Client: I have a nanobody design against a putative glutathione-dependent formaldehyde-activating enzyme from Pseudomonadota.

The target sequence is: MEICFITKRSRRIPNAWHFRFALNLVFTAQWFRFGGSVSCKVIMYLGSCLCGEVKYKLLSEPKKASNCHCTMCQKQHGAAFATYASLPKNDLVYISGLSALAEYNSSGSIVRKFCKVCGSSMEWGGSSQYPDWVSVAIATLDSPYKPNKIIDIQTDTKVCWLNYS

The starting binder is: QVQLVESGGGLVQAGGSLRLSCAASGYTDDNYVMGWFRQAPGKEREGVAAMRMYYGSTLYADSVKGRFTISRDKGKNTVYLQMDSLKPEDTATYYCAAIDLRYDDPDKMHWGQGTQVTVSS

Modelled complex:
């Protein structure tokens, strides 16, 4: 994965630069890059809904993956759990079909986004604990992605019908 | 076709405040970034502040953090730059700018006409 910065020398900045590479830094570099003279290629992951109306790209690899067993995720996905791939929200860019992307405020600041044409769950976000993060439903990724591990969360409400305790 | 109309520049004493505004037309959704650059005579143009319209998230140049605030009207394509505690070094032409992040091409950036901000000591 290549990450571009405002200057040609930004990749050689010392270790303190890695600590300053916050979730918003990719977004910041893109803004200031358009005002500067640096040209870069961005590694992308592509994704889409079932009907293809909503398409997105990820400007970075998802940082973690989780299976959420809460009852809201079960109901929204019609499944035993929802599997998410999580990344900085500024790295998620919708490339088409934004008018078909509908929202539901399920609890507090949580927003669930889905394709209104086909029903595909697409995005989960708005957590007050992690306001700069967003999750995509991992199965909507079209690009190959294999997380190192998938963490189970909200296991108090796991379904009983998949023969798991 | 995208057009940017900015306003609000002027002359102000050091320590004072100004508010710039920029209205975008020609966008059909909020899948873009709006913000400001500035350029003082003899200097390179520099980014000041920006907002990703889809999420409302903001960023600021270090030189203006804590003094400048970018905001917007809800549901509209207008952003504001509130500039407080102004210093003589903030004197510049301020340009509103916008770009659709779906394009990775600086030639696709749209620019306003510029508005002068002058901060006297």
């Amino acid at each position: 994965m290549e990450i571009c910065f405002i200057t040609k020398r930004s990749r050689r900045i010392p270790n303190a630069w890695h600590f300053r590479f916050a979730l918003n830094l990719v977004f910041t570099a893109q803004w200031f890059r358009f005002g500067g003279s640096v040209s870069c290629k961005v590694i992308m992951y592509l994704g889409s809904c079932l009907c293809g109306e909503v398409k997105y790209k990820l400007l970075s690899e998802p940082k973690k993956a989780s299976n959420c067993h809460c009852t809201m995720c079960q109901k929204q996905h019609g499944a035993a759990f929802a599997t998410y791939a999580s990344l900085p929200k500024n790295d998620l860019v919708y490339i088409s079909g934004l008018s078909a992307l509908a929202e539901y405020n399920s609890s507090g600041s949580i927003v669930r986004k889905f394709c209104k044409v086909c029903g595909s769950s697409m995005e989960w976000g708005g957590s007050s604990q992690y306001p700069d993060w967003v999750s995509v439903a991992i199965a909507t990724l079209d690009s190959p992605y294999k997380p190192n591990k998938i963490i189970d969360i909200q296991t108090d409400t796991k379904v009983c019908w998949l023969n798991y305790s | 076709q995208v057009q940017l109309v900015e306003s609000g520049g002027g002359l102000v004493q050091a320590g004072g405040s100004l508010r710039l505004s920029c209205a975008a037309s020609g966008y059909t959704d909020d899948n873009y970034v709006m913000g400001w650059f500035r350029q003082a005579p003899g200097k390179e143009r520099e980014g000041v502040a920006a907002m990703r319209m889809y999420y409302g998230s903001t960023l600021y140049a270090d030189s203006v953090k804590g003094r400048f605030t970018i905001s917007r009207d809800k549901g509209k394509n207008t952003v504001y730059l509130q500039m407080d505690s102004l210093k003589p070094e903030d004197t510049a032409t301020y340009y509103c700018a916008a770009i659709d992040l779906r394009y990775d091409d600086p030639d696709k950036m749209h620019w306003g006409q510029g508005t002068q901000v002058t901060v006297s000591s």

How does it sit on the target?

Consultant: The prediction does not settle on a reliable placement, so there are no starting contacts to trust. All structures and binding changes here are computed, not measured. Residues are numbered sequentially along each chain, without an antibody numbering scheme.

Client: What does R102T do in the binder's CDR3?

Consultant: It is predicted to be neutral. Neither the long, positive arginine nor the short, uncharged threonine gives a dependable pose, so there are no contacts to compare. The starting design stays.

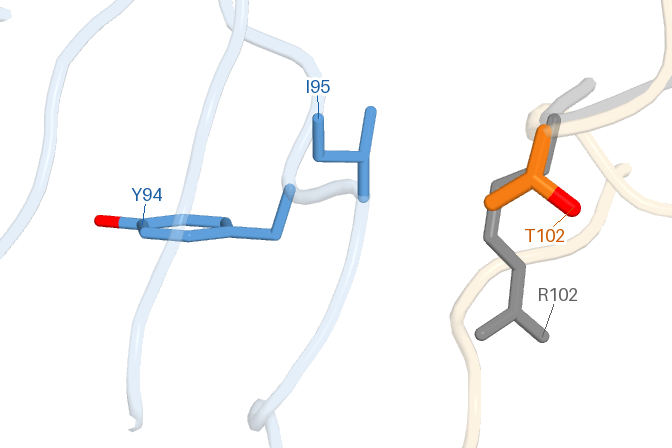
R102T near target Tyr94 and Ile95, with the old binder laid onto the new pose, the old side chain gray, the new one orange and target residues blue. In every panel, a dashed line is a polar contact in that particular model; the text goes by what most predictions agree on, which may be fewer bonds.

Client: And Y55F, in CDR2?

Consultant: This candidate ranks better and becomes the best design so far. The binder now has a defined pose, with its Phe55 against target Lys89 and Val134. Only a hydroxyl is removed, which suggests that a plain ring better suits the valine and the hydrocarbon stretch of the lysine.

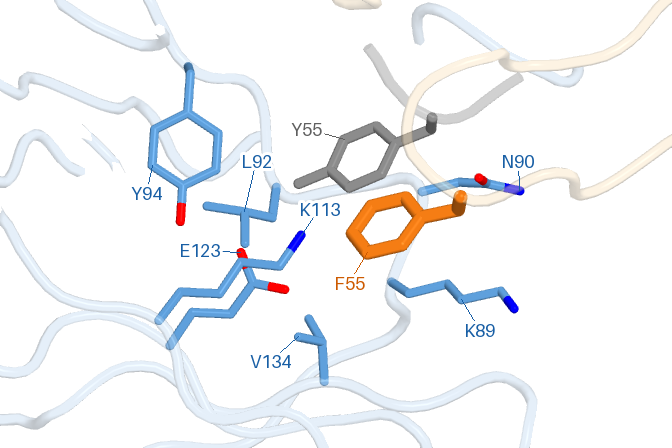
Y55F among target Lys89, Leu92, Glu123 and Val134.

Client: What about adding D104L in CDR3?

Consultant: It ranks about the same and is not kept. Binder Asp104 has no consistent partner at this stage, whereas leucine meets target Phe27. The pose shifts, bringing binder Ile99 onto target Phe19 and binder Pro106 onto target Ile13. These extra nonpolar contacts bring no predicted gain.

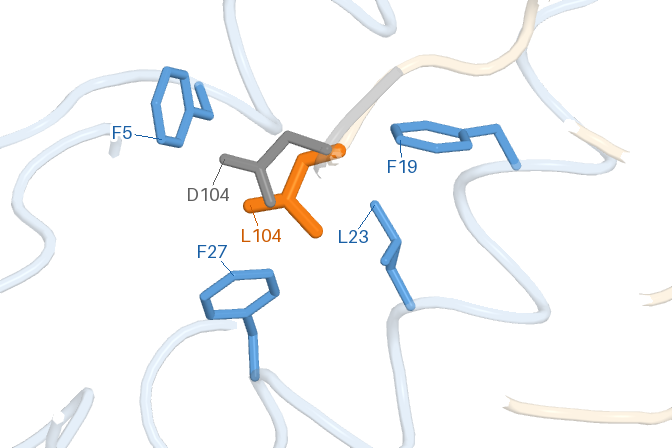
D104L with target Phe5, Phe19, Leu23 and Phe27.

Client: How does F55R fare?

Consultant: It is strongly disfavored by the calculation. The ring that rests on target Lys89 and Val134 is gone, and the binder can no longer be placed reliably. A flexible, positive side chain probably fits poorly beside that lysine.

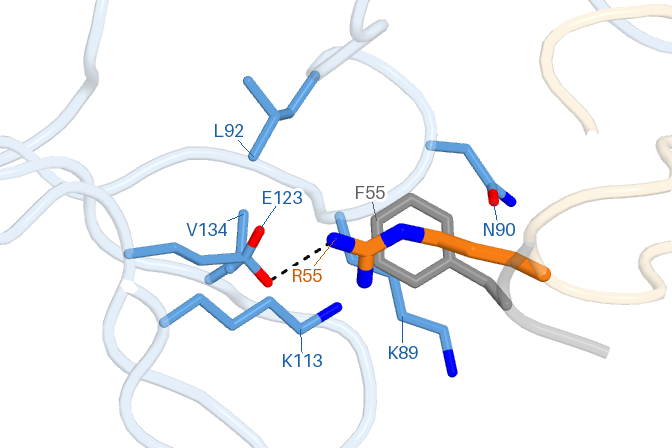
F55R beside target Lys89, Lys113, Glu123 and Val134.

Client: What happens with R52N, also in CDR2?

Consultant: It underperforms in silico. Binder Arg52 hydrogen-bonds to the backbone of target Asn90 and Leu92, while the asparagine candidate has an uncertain pose. Asparagine can donate hydrogen bonds too, but may be too short to reach those backbone groups.

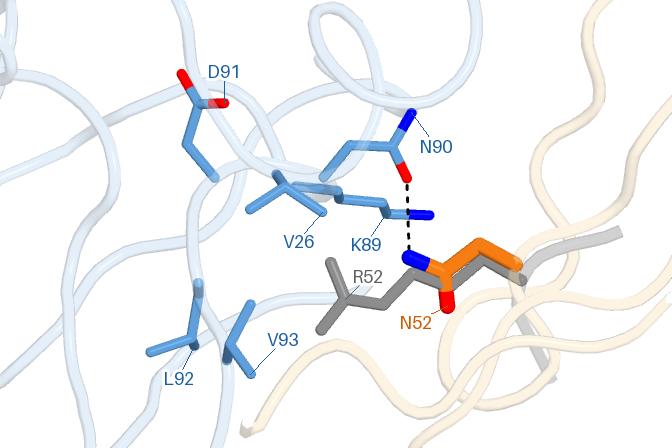
R52N near target Asn90, Asp91 and Leu92.

Client: And S57Y, further along that loop?

Consultant: That replacement is predicted to be very harmful. Binder Ser57 makes a hydrogen bond to target Asn90, and with tyrosine no trustworthy pose emerges. Both carry a hydroxyl, but tyrosine holds it beyond a bulky ring that may not fit here.

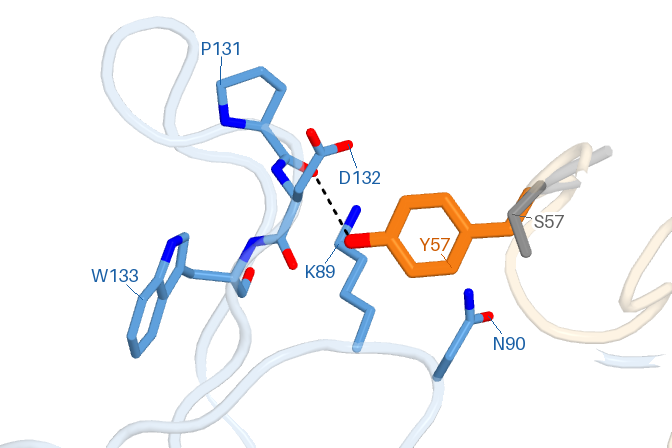
S57Y with target Lys89, Asn90 and Trp133.

Client: What does D30A do in CDR1?

Consultant: It is favored by the calculation, so the best design so far is now Y55F/D30A. Binder residue 30 only grazes target Leu98, whether aspartate or alanine. The pose shifts, and binder Asn31 and Pro106 lose their packing on target Leu98 and Phe19, respectively. Removing a charge near a nonpolar residue might help, but the contacts do not explain the gain.

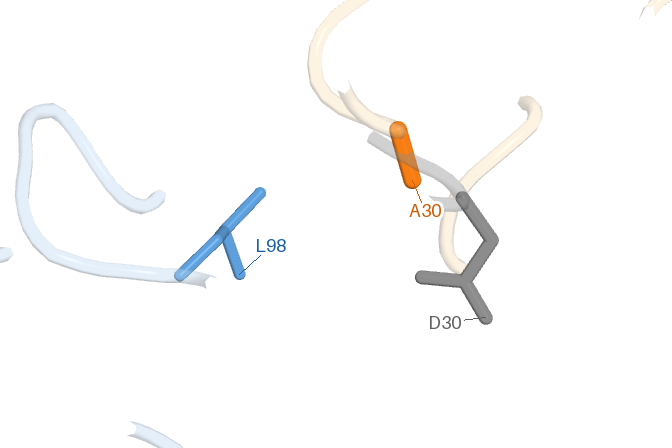
D30A beside target Leu98.

Client: What about its neighbor, with N31L?

Consultant: That ranks far worse. Binder Asn31 hydrogen-bonds to the backbone of target Tyr94, and the leucine candidate lacks a dependable placement. Leucine is similar in size but has no polar group, so this position seems to prefer a polar side chain.

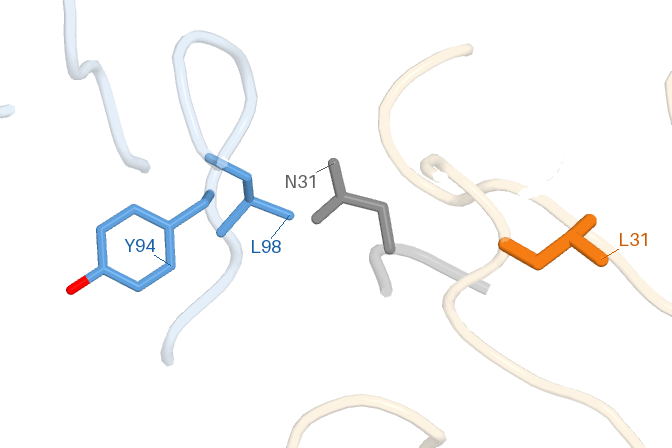
N31L near target Tyr94 and Leu98, with the variant laid onto the earlier design's pose.

Client: How does A50I do, in CDR2?

Consultant: It is predicted to be harmless but no help, so alanine stays. Both side chains lie against target Trp31. The pose adjusts with the larger isoleucine, suggesting that extra bulk can be accommodated here without being useful.

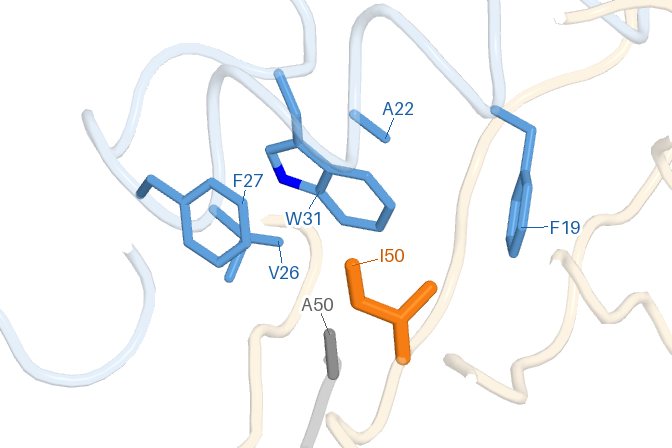
A50I with target Val26, Phe27 and Trp31.

Client: What if F55Y restores the original tyrosine?

Consultant: The candidate ranks worse. Binder Phe55 now rests on target Lys89 and Leu92, and returning the hydroxyl leaves the pose unresolved. This agrees with the earlier preference for a nonpolar ring.

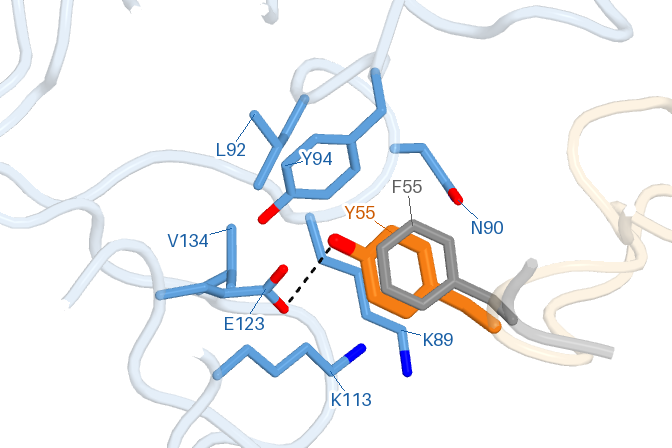
F55Y among target Lys89, Leu92 and Glu123.

Client: And N31E, in CDR1?

Consultant: It outperforms in silico by a wide margin, making Y55F/D30A/N31E the best design so far. Where binder Asn31 hydrogen-bonds to the backbone of target Tyr94, Glu31 does so through its own backbone. The pose shifts, and binder Asp29 gains backbone-to-backbone hydrogen bonds with target Gly97 and Leu98, also nestling against Gly97.

The benefit plausibly comes from this closer pairing of main chains. No salt bridge appears for the glutamate, so its side chain's role is unclear, although, unlike leucine, it keeps the position polar.

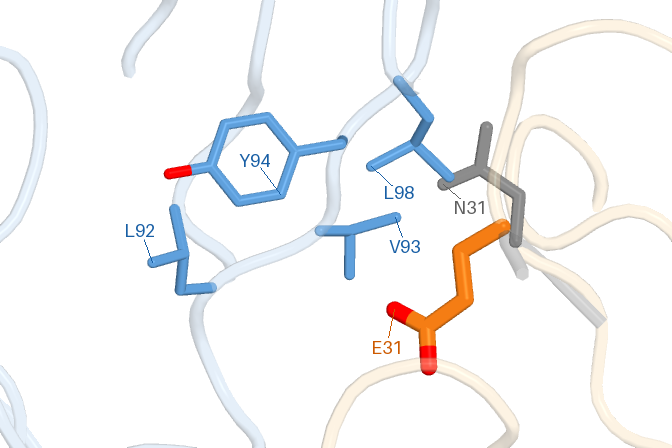
N31E alongside target Val93, Tyr94 and Leu98.

Client: What does L59A do in CDR2?

Consultant: It is predicted to be deleterious. Binder Leu59 leans on target Phe27 and Gln30, both helical residues. Alanine keeps no lasting contact and the pose moves, so leucine's reach probably helps seat the binder.

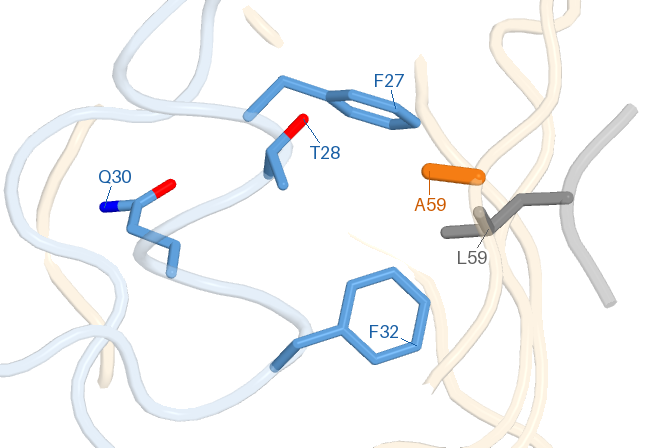
L59A near target Phe27, Gln30 and Phe32.

Client: How does F55Y fare now that Glu31 is present?

Consultant: It is again disfavored by the calculation. Binder Phe55 contacts target Lys89 and Leu92. Tyrosine, in a different pose, keeps Lys89 but trades Leu92 for packing and a hydrogen bond with target Glu123. The new bond apparently does not make up for the lost nonpolar contact and the rearrangement.

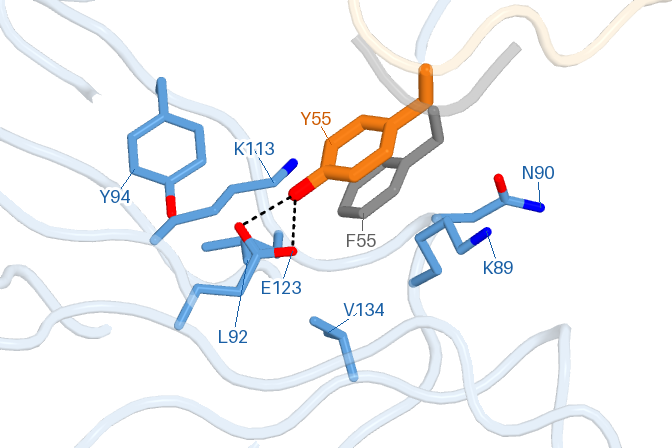
F55Y with target Lys89, Leu92, Lys113 and Glu123.

Client: What about R102V in CDR3?

Consultant: It underperforms in silico. Arginine and valine both touch target Ile95, though the pose shifts, so the contacts give no clear cause. A short, branched side chain may fit this pose less well. The similarly shaped threonine is neutral in the starting design, but that has no defined pose to disturb.

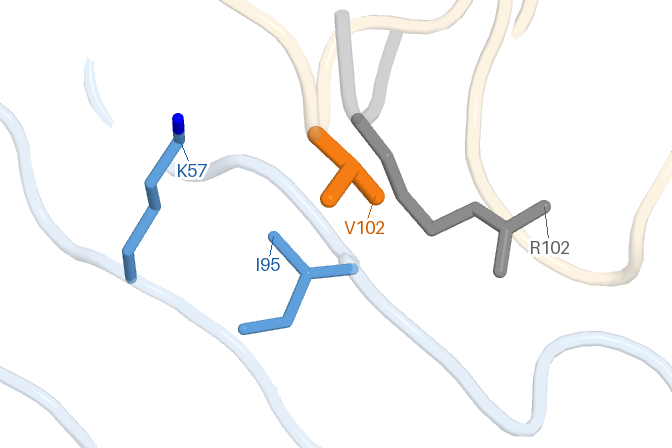
R102V beside target Lys57 and Ile95.

Client: And D104G, in the same loop?

Consultant: It is predicted to be highly deleterious. In the best design so far, binder Asp104 forms a salt bridge with target Arg9. Glycine only brushes target Phe27, and the pose shifts. Losing the charge pair and loosening the loop could both contribute. The neutral result for leucine comes from an earlier design with no such bridge to lose.

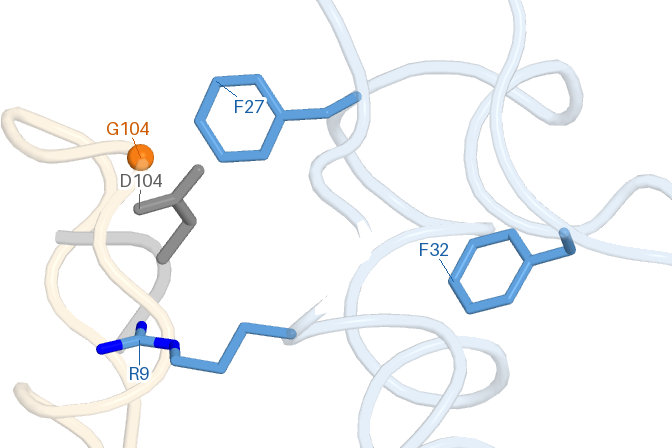
D104G with target Arg9, Phe27 and Phe32.

Client: How does S57E do in CDR2?

Consultant: This candidate ranks far worse. Glutamate keeps the hydrogen bond to target Asn90, but the pose shifts and binder Tyr54 loses its packing against target Glu123. Accommodating a longer, charged side chain may displace the rest of the loop.

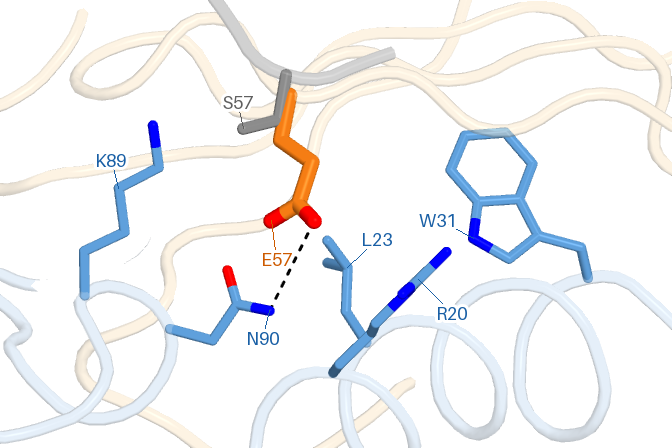
S57E near target Arg20, Trp31, Lys89 and Asn90.

Client: And S57N?

Consultant: It is predicted to be harmful, though less so than glutamate or tyrosine. Asparagine hydrogen-bonds to target Asn90 just as serine does, so the contacts alone do not explain the drop. All three replacements are larger than serine, which points to limited room.

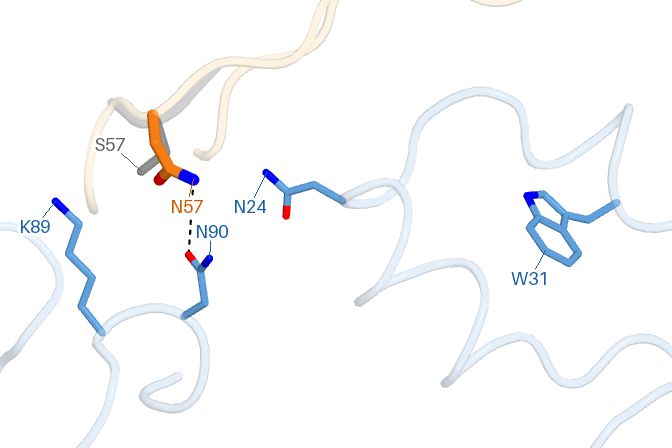
S57N with target Asn24, Trp31 and Asn90.

Client: Which design comes out best overall?

Consultant: The one carrying D30A/N31E/Y55F, which ranks far better than the start and has a confidently predicted interface.

Its sequence is: QVQLVESGGGLVQAGGSLRLSCAASGYTDAEYVMGWFRQAPGKEREGVAAMRMYFGSTLYADSVKGRFTISRDKGKNTVYLQMDSLKPEDTATYYCAAIDLRYDDPDKMHWGQGTQVTVSS

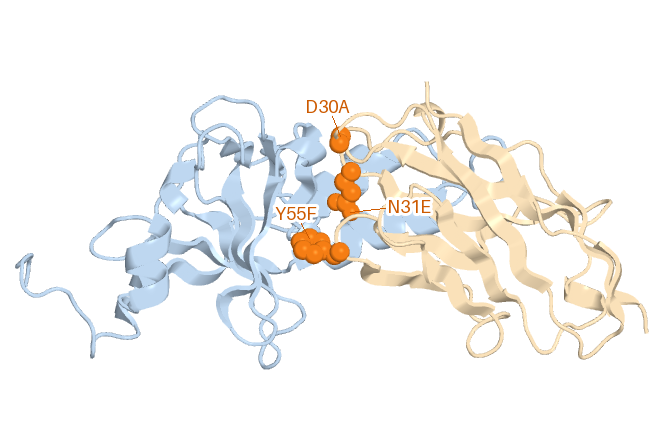
The whole final complex, with the target pale blue, the binder pale orange and the D30A/N31E/Y55F side chains as orange spheres.

Client: What does this target want from a binder?

Consultant: In CDR1, the predictions favor backbone pairing, with binder Asp29 bonded to target Gly97 and Leu98, and binder Glu31 to target Tyr94. Glutamate is the best residue tried at 31. Alanine is preferred to aspartate at 30, where it ends up against target Ile95.

In CDR2, they favor a nonpolar ring at 55 against target Lys89 and Leu92, and a long hydrogen-bond donor at 52 to reach the backbone of target Asn90 and Leu92. A small serine suits 57, beside target Asn90, and leucine suits 59, on target Phe27 and Gln30. In CDR3, they favor an acidic residue at 104 facing target Arg9, and arginine over valine at 102 on target Ile95.

Other modelled contacts are untested by replacement. Binder Tyr54 lies among target Tyr94, Leu98 and Leu101 and hydrogen-bonds to target Lys113 and Glu123. Binder Val33 meets target Trp31, binder Pro106 meets target Phe19, and the binder's framework residues Arg45 and Trp111 rest on target Phe21.

On the binder, the predictions argue against tyrosine or arginine at 55, leucine at 31, larger side chains at 57, and cutting back those at 52, 59 or 104. Extra nonpolar bulk at 50 or 104 earns nothing where tried. They favor keeping the loops seated together over adding a contact for its own sake.